# Side-chain preferences at a minibinder interface with an octanoyltransferase

The target was an octanoyltransferase from Gammaproteobacteria. The binding site comprised an exposed strand, an adjacent helix and the surrounding loops.

Target sequence: MKKPLVKNLGLQPYSIIYNAMHQFTQQRDADTQDEIWLVEHPAIFTQGKVGKAEHLLHQTNIPVIQTDRGGQITYHAPGQQIMYILIDLKRLKMGIRDTVSALENSVINTLNDYHISAVAKPDAPGVYVNEQKICSLGLHIQHGCTLHGLALNVDMDLSPFNNINPCGYAGLKMTQVKAFLSDINPEEIRSKLVNYFIDQLYHVA

Starting sequence of the 76-residue minibinder: DYDDLDAKEVVRLADELEELLRTHKVPGDKRPLFERIAKVAKELIEEASKTGEVDVEDLYSVQALSKKAIKWIKEN

Computed backbone of the complex, before any changes:
């Protein structure tokens, strides 16, 4: 079984990558190699299927786009490291819970290497430090294959999160790696995220 | 099956909630809500089985709501 092809795509328009993920998923078959895409996006709000206009609390100049992702409105911007996973769970014989845990543990283990103590919550997907969300998590499953993934706040302008109720939950505060670490090597963070996630996938398999 | 354990747990919680609604007094302002939680949870799994598509946040949401409803009934 081949390991995922890892693509470091840099800063990319959201709609281009969103469309590319769906094209990949529609065209893939049982022999298609899995992929992991490391990406950042220009500032954008993305509204999930159940997102409501009332969860966008303030008018902003930042674009808002409707997506097929589950959940509520969220925010992406430069300095947020996104890892999209395009994985055939059927080949790995993995359940959805195992996949969410693999994503959460990748972040937790990465942050632990920088002495940042983080936890997952049983009923609130994502990763938290001191009750503040540092990584957002959203997955869509299409015929046993994943789309979307995680978004780790590294060194970004967090203030636009004040314009929304992330996950429909008022009062949730966001944090980022920069709040805990003065010297950040983004390439090292990307490498750790990928390596810990792949470790979870093939260790369990 | 890639989601077998998560689907079974959603259904198990919905079945438990339905049983508790049959066997316990639940106030009139909460009973319709708890009945809807169980119904939505089962519809989610039925639709996912039919279409092959599911949003992971929906699975977590119905599980969390079911657990909260079950806990409320057992404590009241």
């Amino acid at each position: 079984m081949k390991k995922p092809l890892v693509k470091n795509l840099g800063l990319q328009p959201y709609s281009i990558i969103y469309n590319a993920m769906h094209q990949f998923t529609q065209q893939r078959d049982a022999d298609t190699q899995d992929e992991i895409w490391l990406v950042e996006h220009p500032a954008i709000f993305t509204q999930g299927k159940v997102g409501k206009a009332e969860h966008l609390l303030h008018q902003t100049n930042i674009p808002v786009i409707q997506t097929d992702r589950g959940g509520q409105i969220t925010y992406h911007a430069p300095g947020q490291q996104i890892m999209y996973i395009l994985i055939d769970l059927k080949r790995l014989k993995m359940g959805i819970r195992d996949t969410v845990s693999a994503l959460e543990n990748s972040v937790i283990n990465t942050l632990n290497d920088y002495h940042i103590s983080a936890v997952a919550k049983p009923d609130a997907p994502g990763v938290y430090v001191n009750e503040q969300k540092i990584c957002s998590l959203g997955l869509h499953i299409q015929h046993g294959c994943t789309l979307h993934g995680l978004a780790l706040n590294v060194d970004m302008d967090l203030s636009p999160f004040n314009n929304i109720n992330p996950c429909g939950y008022a009062g949730l505060k966001m944090t980022q790696v920069k709040a805990f670490l003065s010297d950040i090597n983004p390439e090292e963070i990307r490498s750790k995220l990928v390596n810990y996630f792949i470790d979870q996938l093939y260790h369990v398999a | 099956d890639y989601d077998d354990l998560d689907a079974k747990e959603v259904v198990r919680l919905a079945d438990e909630l339905e049983e508790l609604l049959r066997t316990h007094k639940v106030p009139g302002d909460k009973r319709p809500l708890f009945e809807r939680i169980a119904k939505v949870a089962k519809e989610l799994i039925e639709e996912a089985s039919k279409t092959g598509e599911v949003d992971v946040e929906d699975l977590y949401s119905v599980q969390a709501l079911s657990k909260k409803a079950i806990k409320w009934i057992k404590e009241n």

All structures and binding outcomes described here were computed, not measured. In each round, mutations were made in the best design so far, termed the reference, and judged against it. Residues belong to the binder unless labelled as the target's.

## The paired strand

Round 1 tested V54F at a strand valine that touched target I141 and paired with its backbone. Predicted binding was on par with the reference. The phenylalanine kept these contacts and reached target I96 and H140, suggesting that extra bulk added little to the backbone pairing.

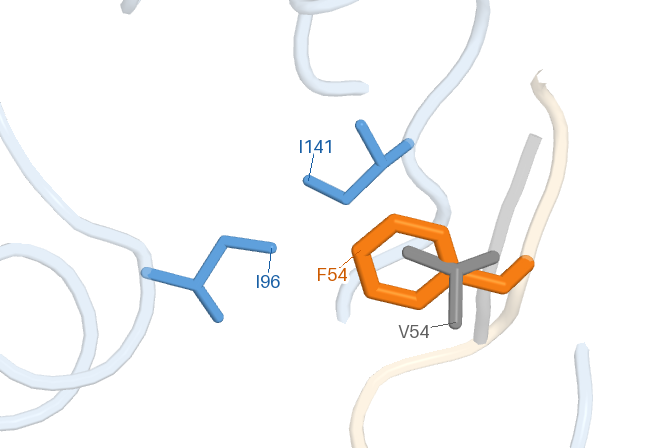
V54F is shown beside target I96 and I141, with the old side chain gray, the new one orange and target residues blue. In every panel, a dashed line is a polar contact in that particular model; a bond that most other predictions lack is treated as absent in the text.

In round 2, D55Y replaced a strand aspartate that lay against target G70 and hydrogen-bonded to target H140. Affinity was estimated to be close to that of the reference. The tyrosine spread over target K49, D68, R69, G70 and H140, perhaps offsetting the lost bond.

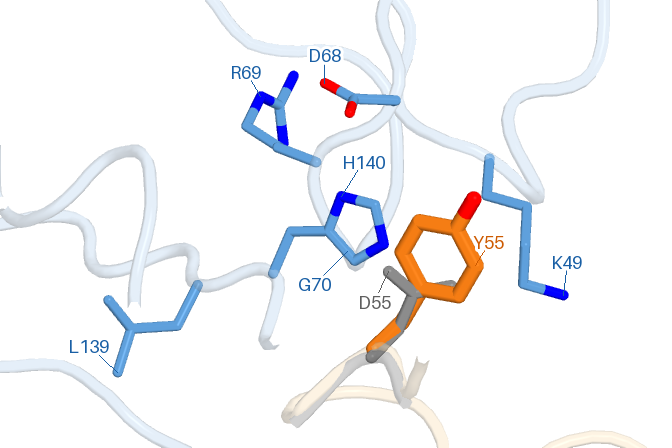
D55Y is shown with target K49, D68, R69, G70 and H140.

Round 3 introduced E53L at a strand glutamate that hydrogen-bonded to target H140 and touched target Q142. The model indicated that binding would probably be compromised. The variant could not be placed reliably, so its contacts offered no explanation.

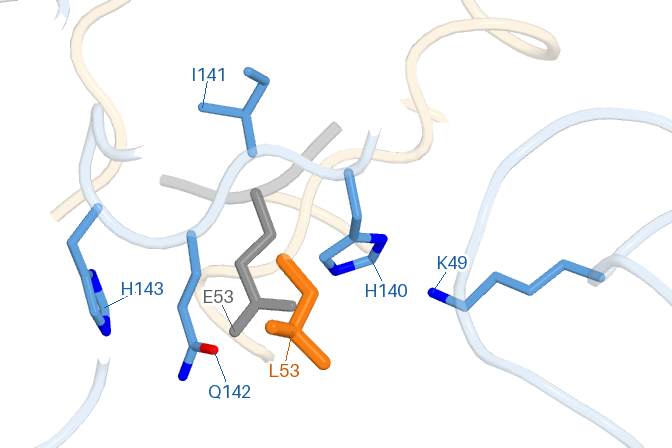
E53L is shown near target H140 and Q142.

## The helices and adjoining loop

Round 4 made D6F in helix 1, where the aspartate formed a salt bridge with target R97 and hydrogen-bonded to its backbone. The design was predicted to become a much tighter binder and was adopted as the reference. F6 rested against target R97, and D4 gained a hydrogen bond to the backbone of target I96. The ring may have suited the arginine's long side chain while helping to seat the neighbouring loop.

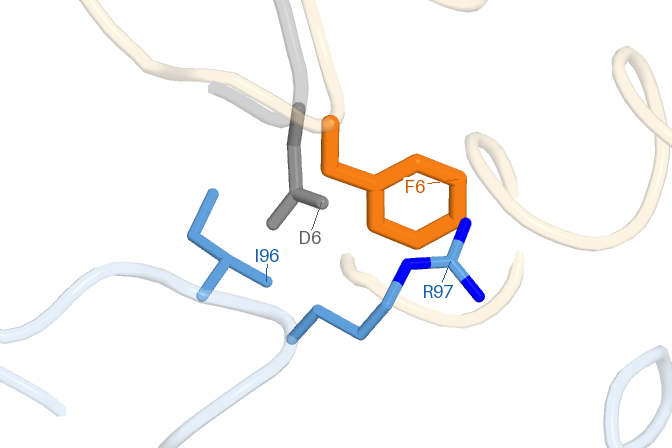
D6F is shown with target I96 and R97.

In round 5, Y60E replaced a helix 3 tyrosine that covered target V100, D123 and P125. Computed binding was far worse than that of the reference. The glutamate only grazed the target, and K67 lost its salt bridge to target D123. A short, charged side chain was probably a poor cover for this partly hydrophobic patch.

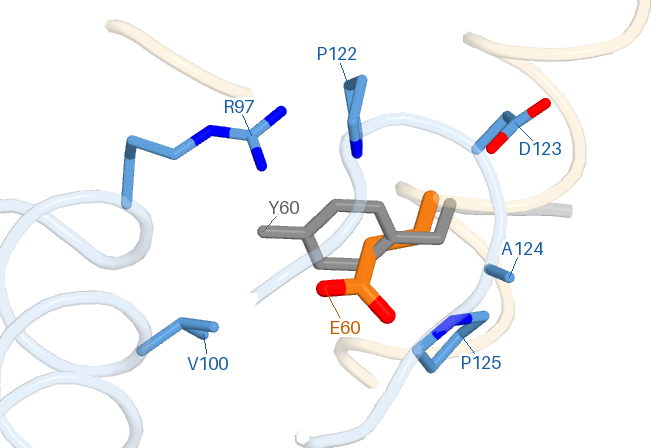
Y60E is shown with target R97, V100, D123 and P125.

Round 6 tested E57L at a helix 3 glutamate touching target G138. Estimated affinity stayed near that of the reference. The leucine also met target G71 and P125, but added nonpolar contact apparently brought no net benefit.

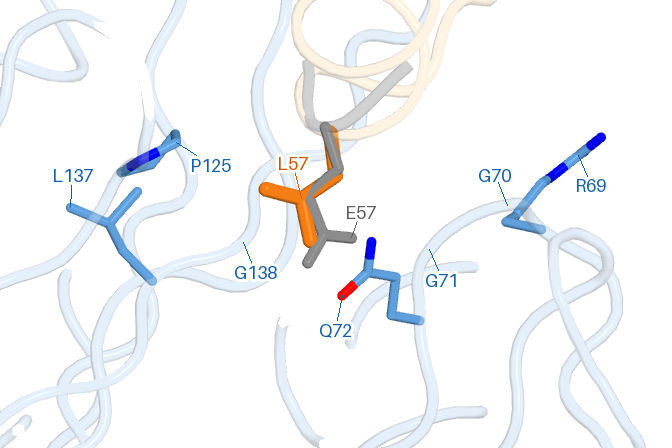
E57L is shown with target G71, P125 and G138.

In round 7, F6Y added a hydroxyl to the ring resting on target R97. The prediction was that binding would be severely compromised. Y6 touched target I96 and R97, and Y60 and A64 gained contacts, so the contacts did not explain the loss. One possibility was a cost for partly burying the hydroxyl.

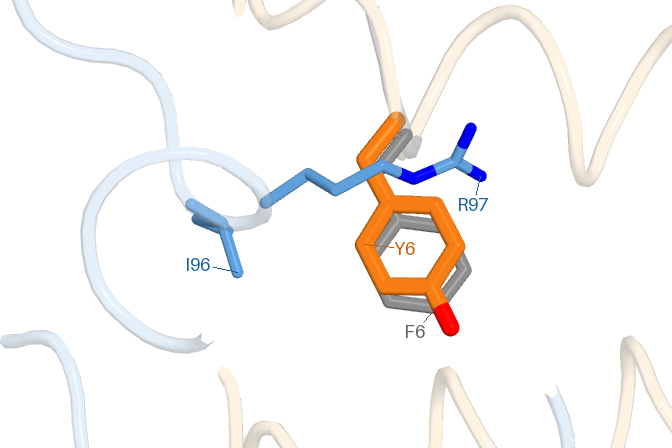
F6Y is shown with target I96 and R97.

Round 8 introduced G52Y at a loop glycine whose backbone paired with that of target H143. The modelled design became a weaker binder. The tyrosine kept the bond and leaned on target H143, so the penalty may have arisen within the loop, where glycine permits unusual backbone angles.

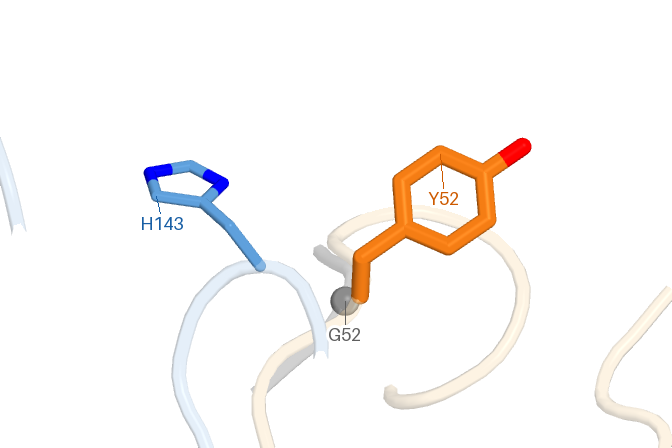
G52Y is shown beside target H143.

## The face of helix 3

Round 9 reversed a charge with E57R, at the glutamate beside target G138. Predicted binding matched that of the reference. The arginine hydrogen-bonded to the backbone of target G70 but lay against the like-charged target R69, and these effects may have cancelled.

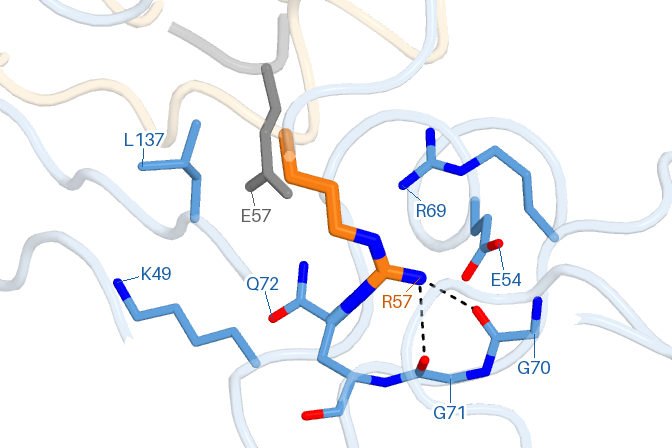
E57R is shown with target R69, G70 and G71.

In round 10, V56I enlarged a helix 3 valine that sat among target I96, L139 and I141 and paired with the backbone of target L139. Affinity was estimated to be similar to that of the reference. The isoleucine kept the pairing and touched target V100, G138 and L139, apparently an even exchange of nonpolar contacts.

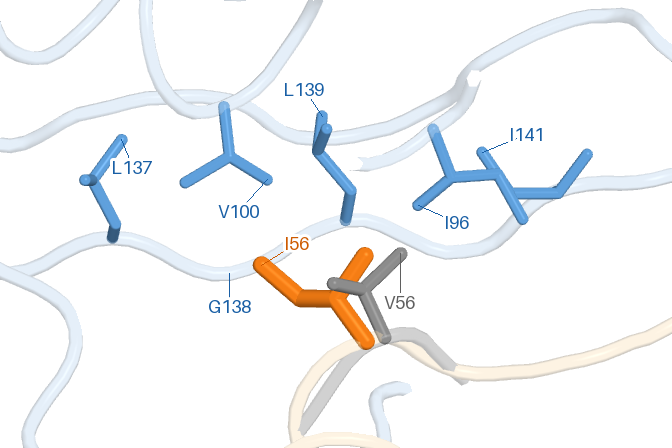
V56I is shown with target I96, V100, L139 and I141.

Round 11 tested Q63Y at a helix 3 glutamine that hydrogen-bonded to target R97. The model indicated that binding would improve, and the variant became the reference. Y63 lay against target D123 and Y60 gained contact with target R97, although L59 left target I96. The two rings probably covered this surface more fully.

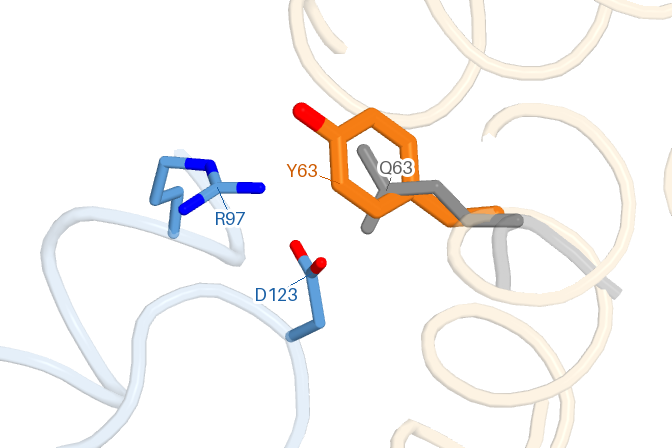
Q63Y is shown with target R97 and D123.

In round 12, E57Q neutralised the glutamate, which now formed a salt bridge with target R69 and touched target G70 and G71. The design was predicted to bind neither more tightly nor more weakly. The glutamine hydrogen-bonded to the backbone of target L137 and L139, plausibly compensating for the lost bridge.

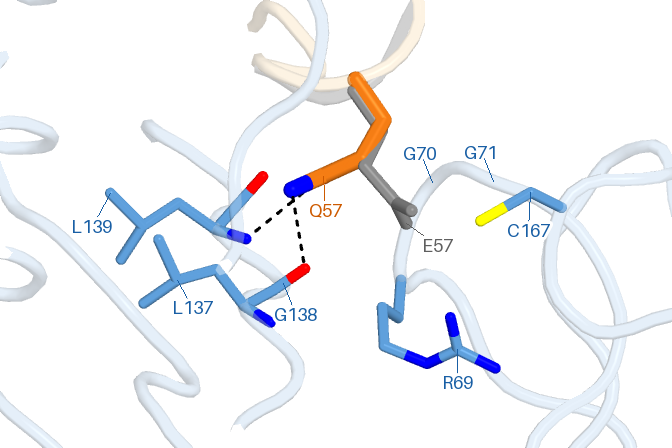
E57Q is shown with target R69, G71, L137 and L139.

## The N-terminal loop and the wider interface

Round 13 combined Y2F, V56L and A64D. Loop residue Y2 had only brushed target I141, V56 had sat among target I96, L139 and I141, and A64 in helix 3 had touched target D123. Computed binding was far worse than that of the reference. F2 met target I96, L56 shifted towards target V100 and P125, and D64 lay near target D123, which lost contact with Y63. Repulsion between the aspartates was plausible, but no mutation was tested alone.

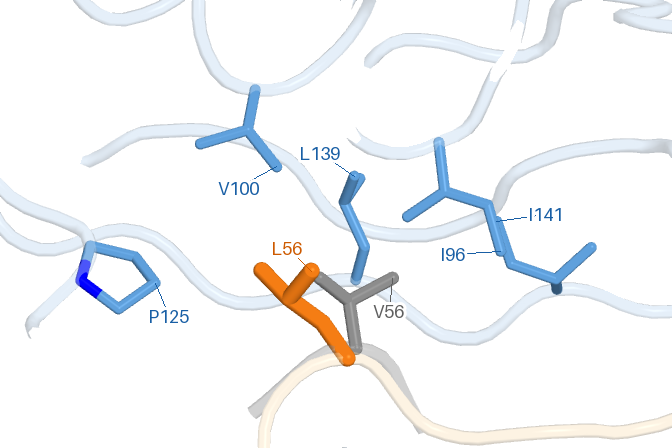
V56L is shown with target I96, V100, P125, L139 and I141.

Round 14 combined Y2V, G52D and Y63I, at residues that had respectively grazed target I141, paired with target H143 and touched target D123. Affinity was estimated to be lower than that of the reference. V2 made no lasting contact, D52 added a hydrogen bond to target H143, and I63 scarcely reached the target. Losing either the glycine or the ring at 63 could have contributed, though the effects were not separable.

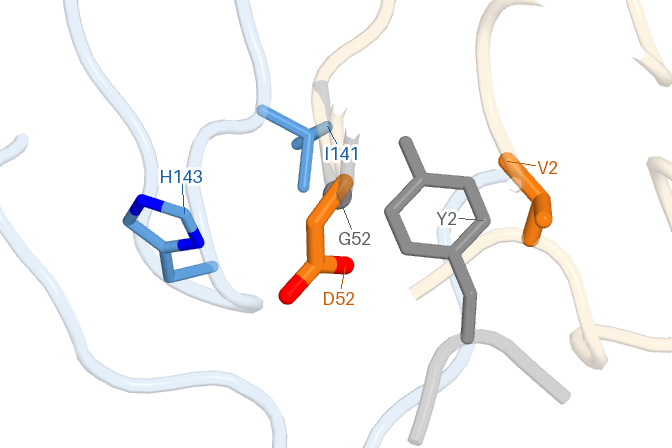
G52D and Y2V are shown with target I141 and H143.

In round 15, D4V replaced the loop aspartate that touched target I96 and hydrogen-bonded to its backbone. Binding was expected to be greatly impaired. The valine had no stable partner, and although Y2 and D3 gained contacts, E57 lost its bridge to target R69. The aspartate's bond had probably anchored the loop.

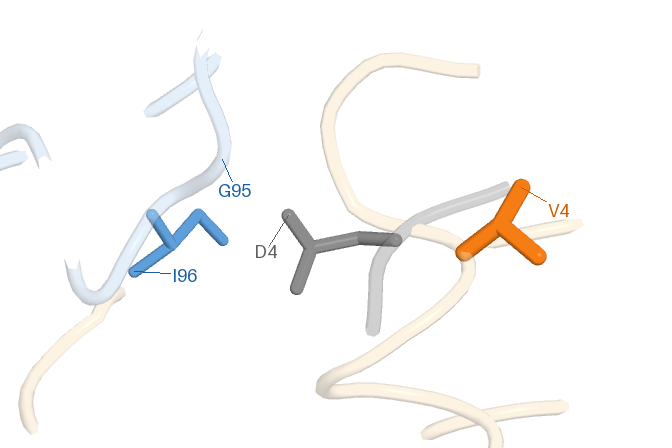
D4V is shown with target G95 and I96.

Round 16 combined L5P, E57N and K67R. L5 in helix 1 had made no lasting target contact, E57 had bridged to target R69 beside target G70 and G71, and K67 in helix 3 had bridged to target D123. The design was predicted to become a tighter binder and was carried forward as the reference. P5 stayed off the target, N57 hydrogen-bonded to the backbone of target L137 and L139, and R67 kept its bridge. E53 lost its bond to target H140, and D55 its bridge to target K49. Proline may have stiffened the start of helix 1, but the gain could not be assigned to one mutation.

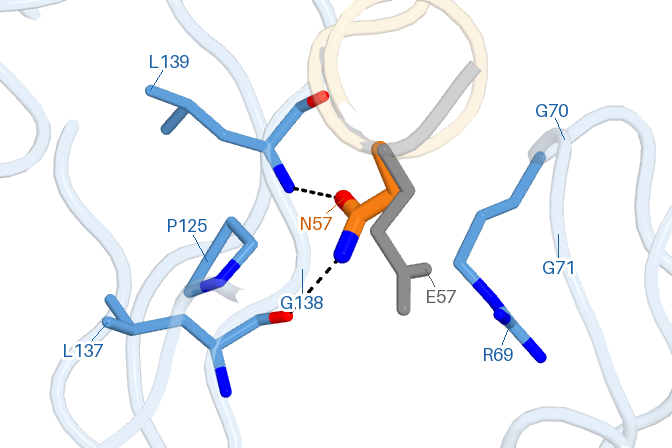
E57N is shown with target R69, G70, G71, L137 and L139.

Round 17 tested E53Q at the strand glutamate resting on target Q142. Modelled binding was on par with the reference. The glutamine kept that contact and hydrogen-bonded to target H140. Together with E53L, this suggested that polarity mattered more than charge here.

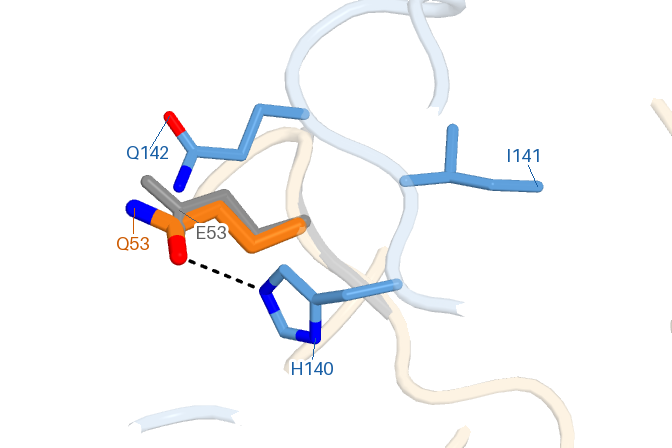
E53Q is shown with target H140, I141 and Q142.

In round 18, D4R replaced the aspartate bonded to the backbone of target I96. Estimated affinity was far lower than that of the reference. The arginine found no steady contact, D55 lost its bond to target H140, and Y63 left target D123. Like valine, arginine cannot accept a hydrogen bond through its side chain, which may explain both results.

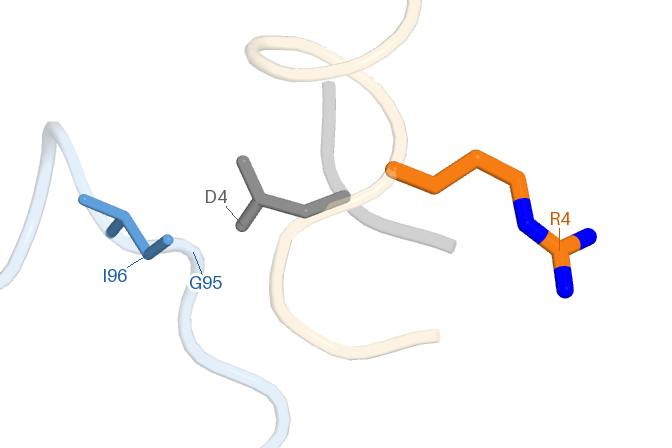
D4R is shown with target G95 and I96.

## The complete interface

The best design, from round 16, carried L5P, D6F, E57N, Q63Y and K67R. It was predicted to bind far better than the start, and its interface was modelled with confidence.

Final sequence: DYDDPFAKEVVRLADELEELLRTHKVPGDKRPLFERIAKVAKELIEEASKTGEVDVNDLYSVYALSRKAIKWIKEN

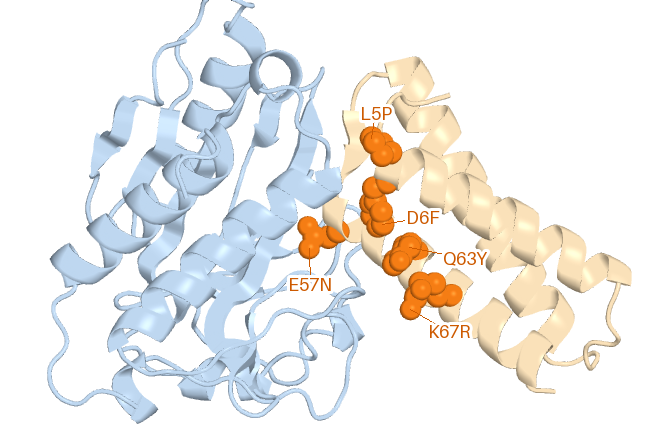
The final complex is shown with the target pale blue, the binder pale orange and side chains that differ from the start as orange spheres.

Around target I96 and R97, the predictions favoured a hydrogen-bond acceptor, aspartate, at binder position 4 and a nonpolar ring, phenylalanine, at 6. They also favoured tyrosines at 60, over target R97, V100 and P125, and at 63, beside target D123. That aspartate was further met by the small A64 and a positive charge at 67.

Backbone bonds from G52, V54 and V56 held the binder along target H143, I141 and L139. Here the predictions favoured glycine at 52 and a polar residue at 53, whereas positions 54 to 57 tolerated every single mutation tried. They disfavoured valine or arginine at 4, tyrosine at 6 or 52, leucine at 53 and glutamate at 60. An acid at 64 also appeared unfavourable, although it was tested only in combination.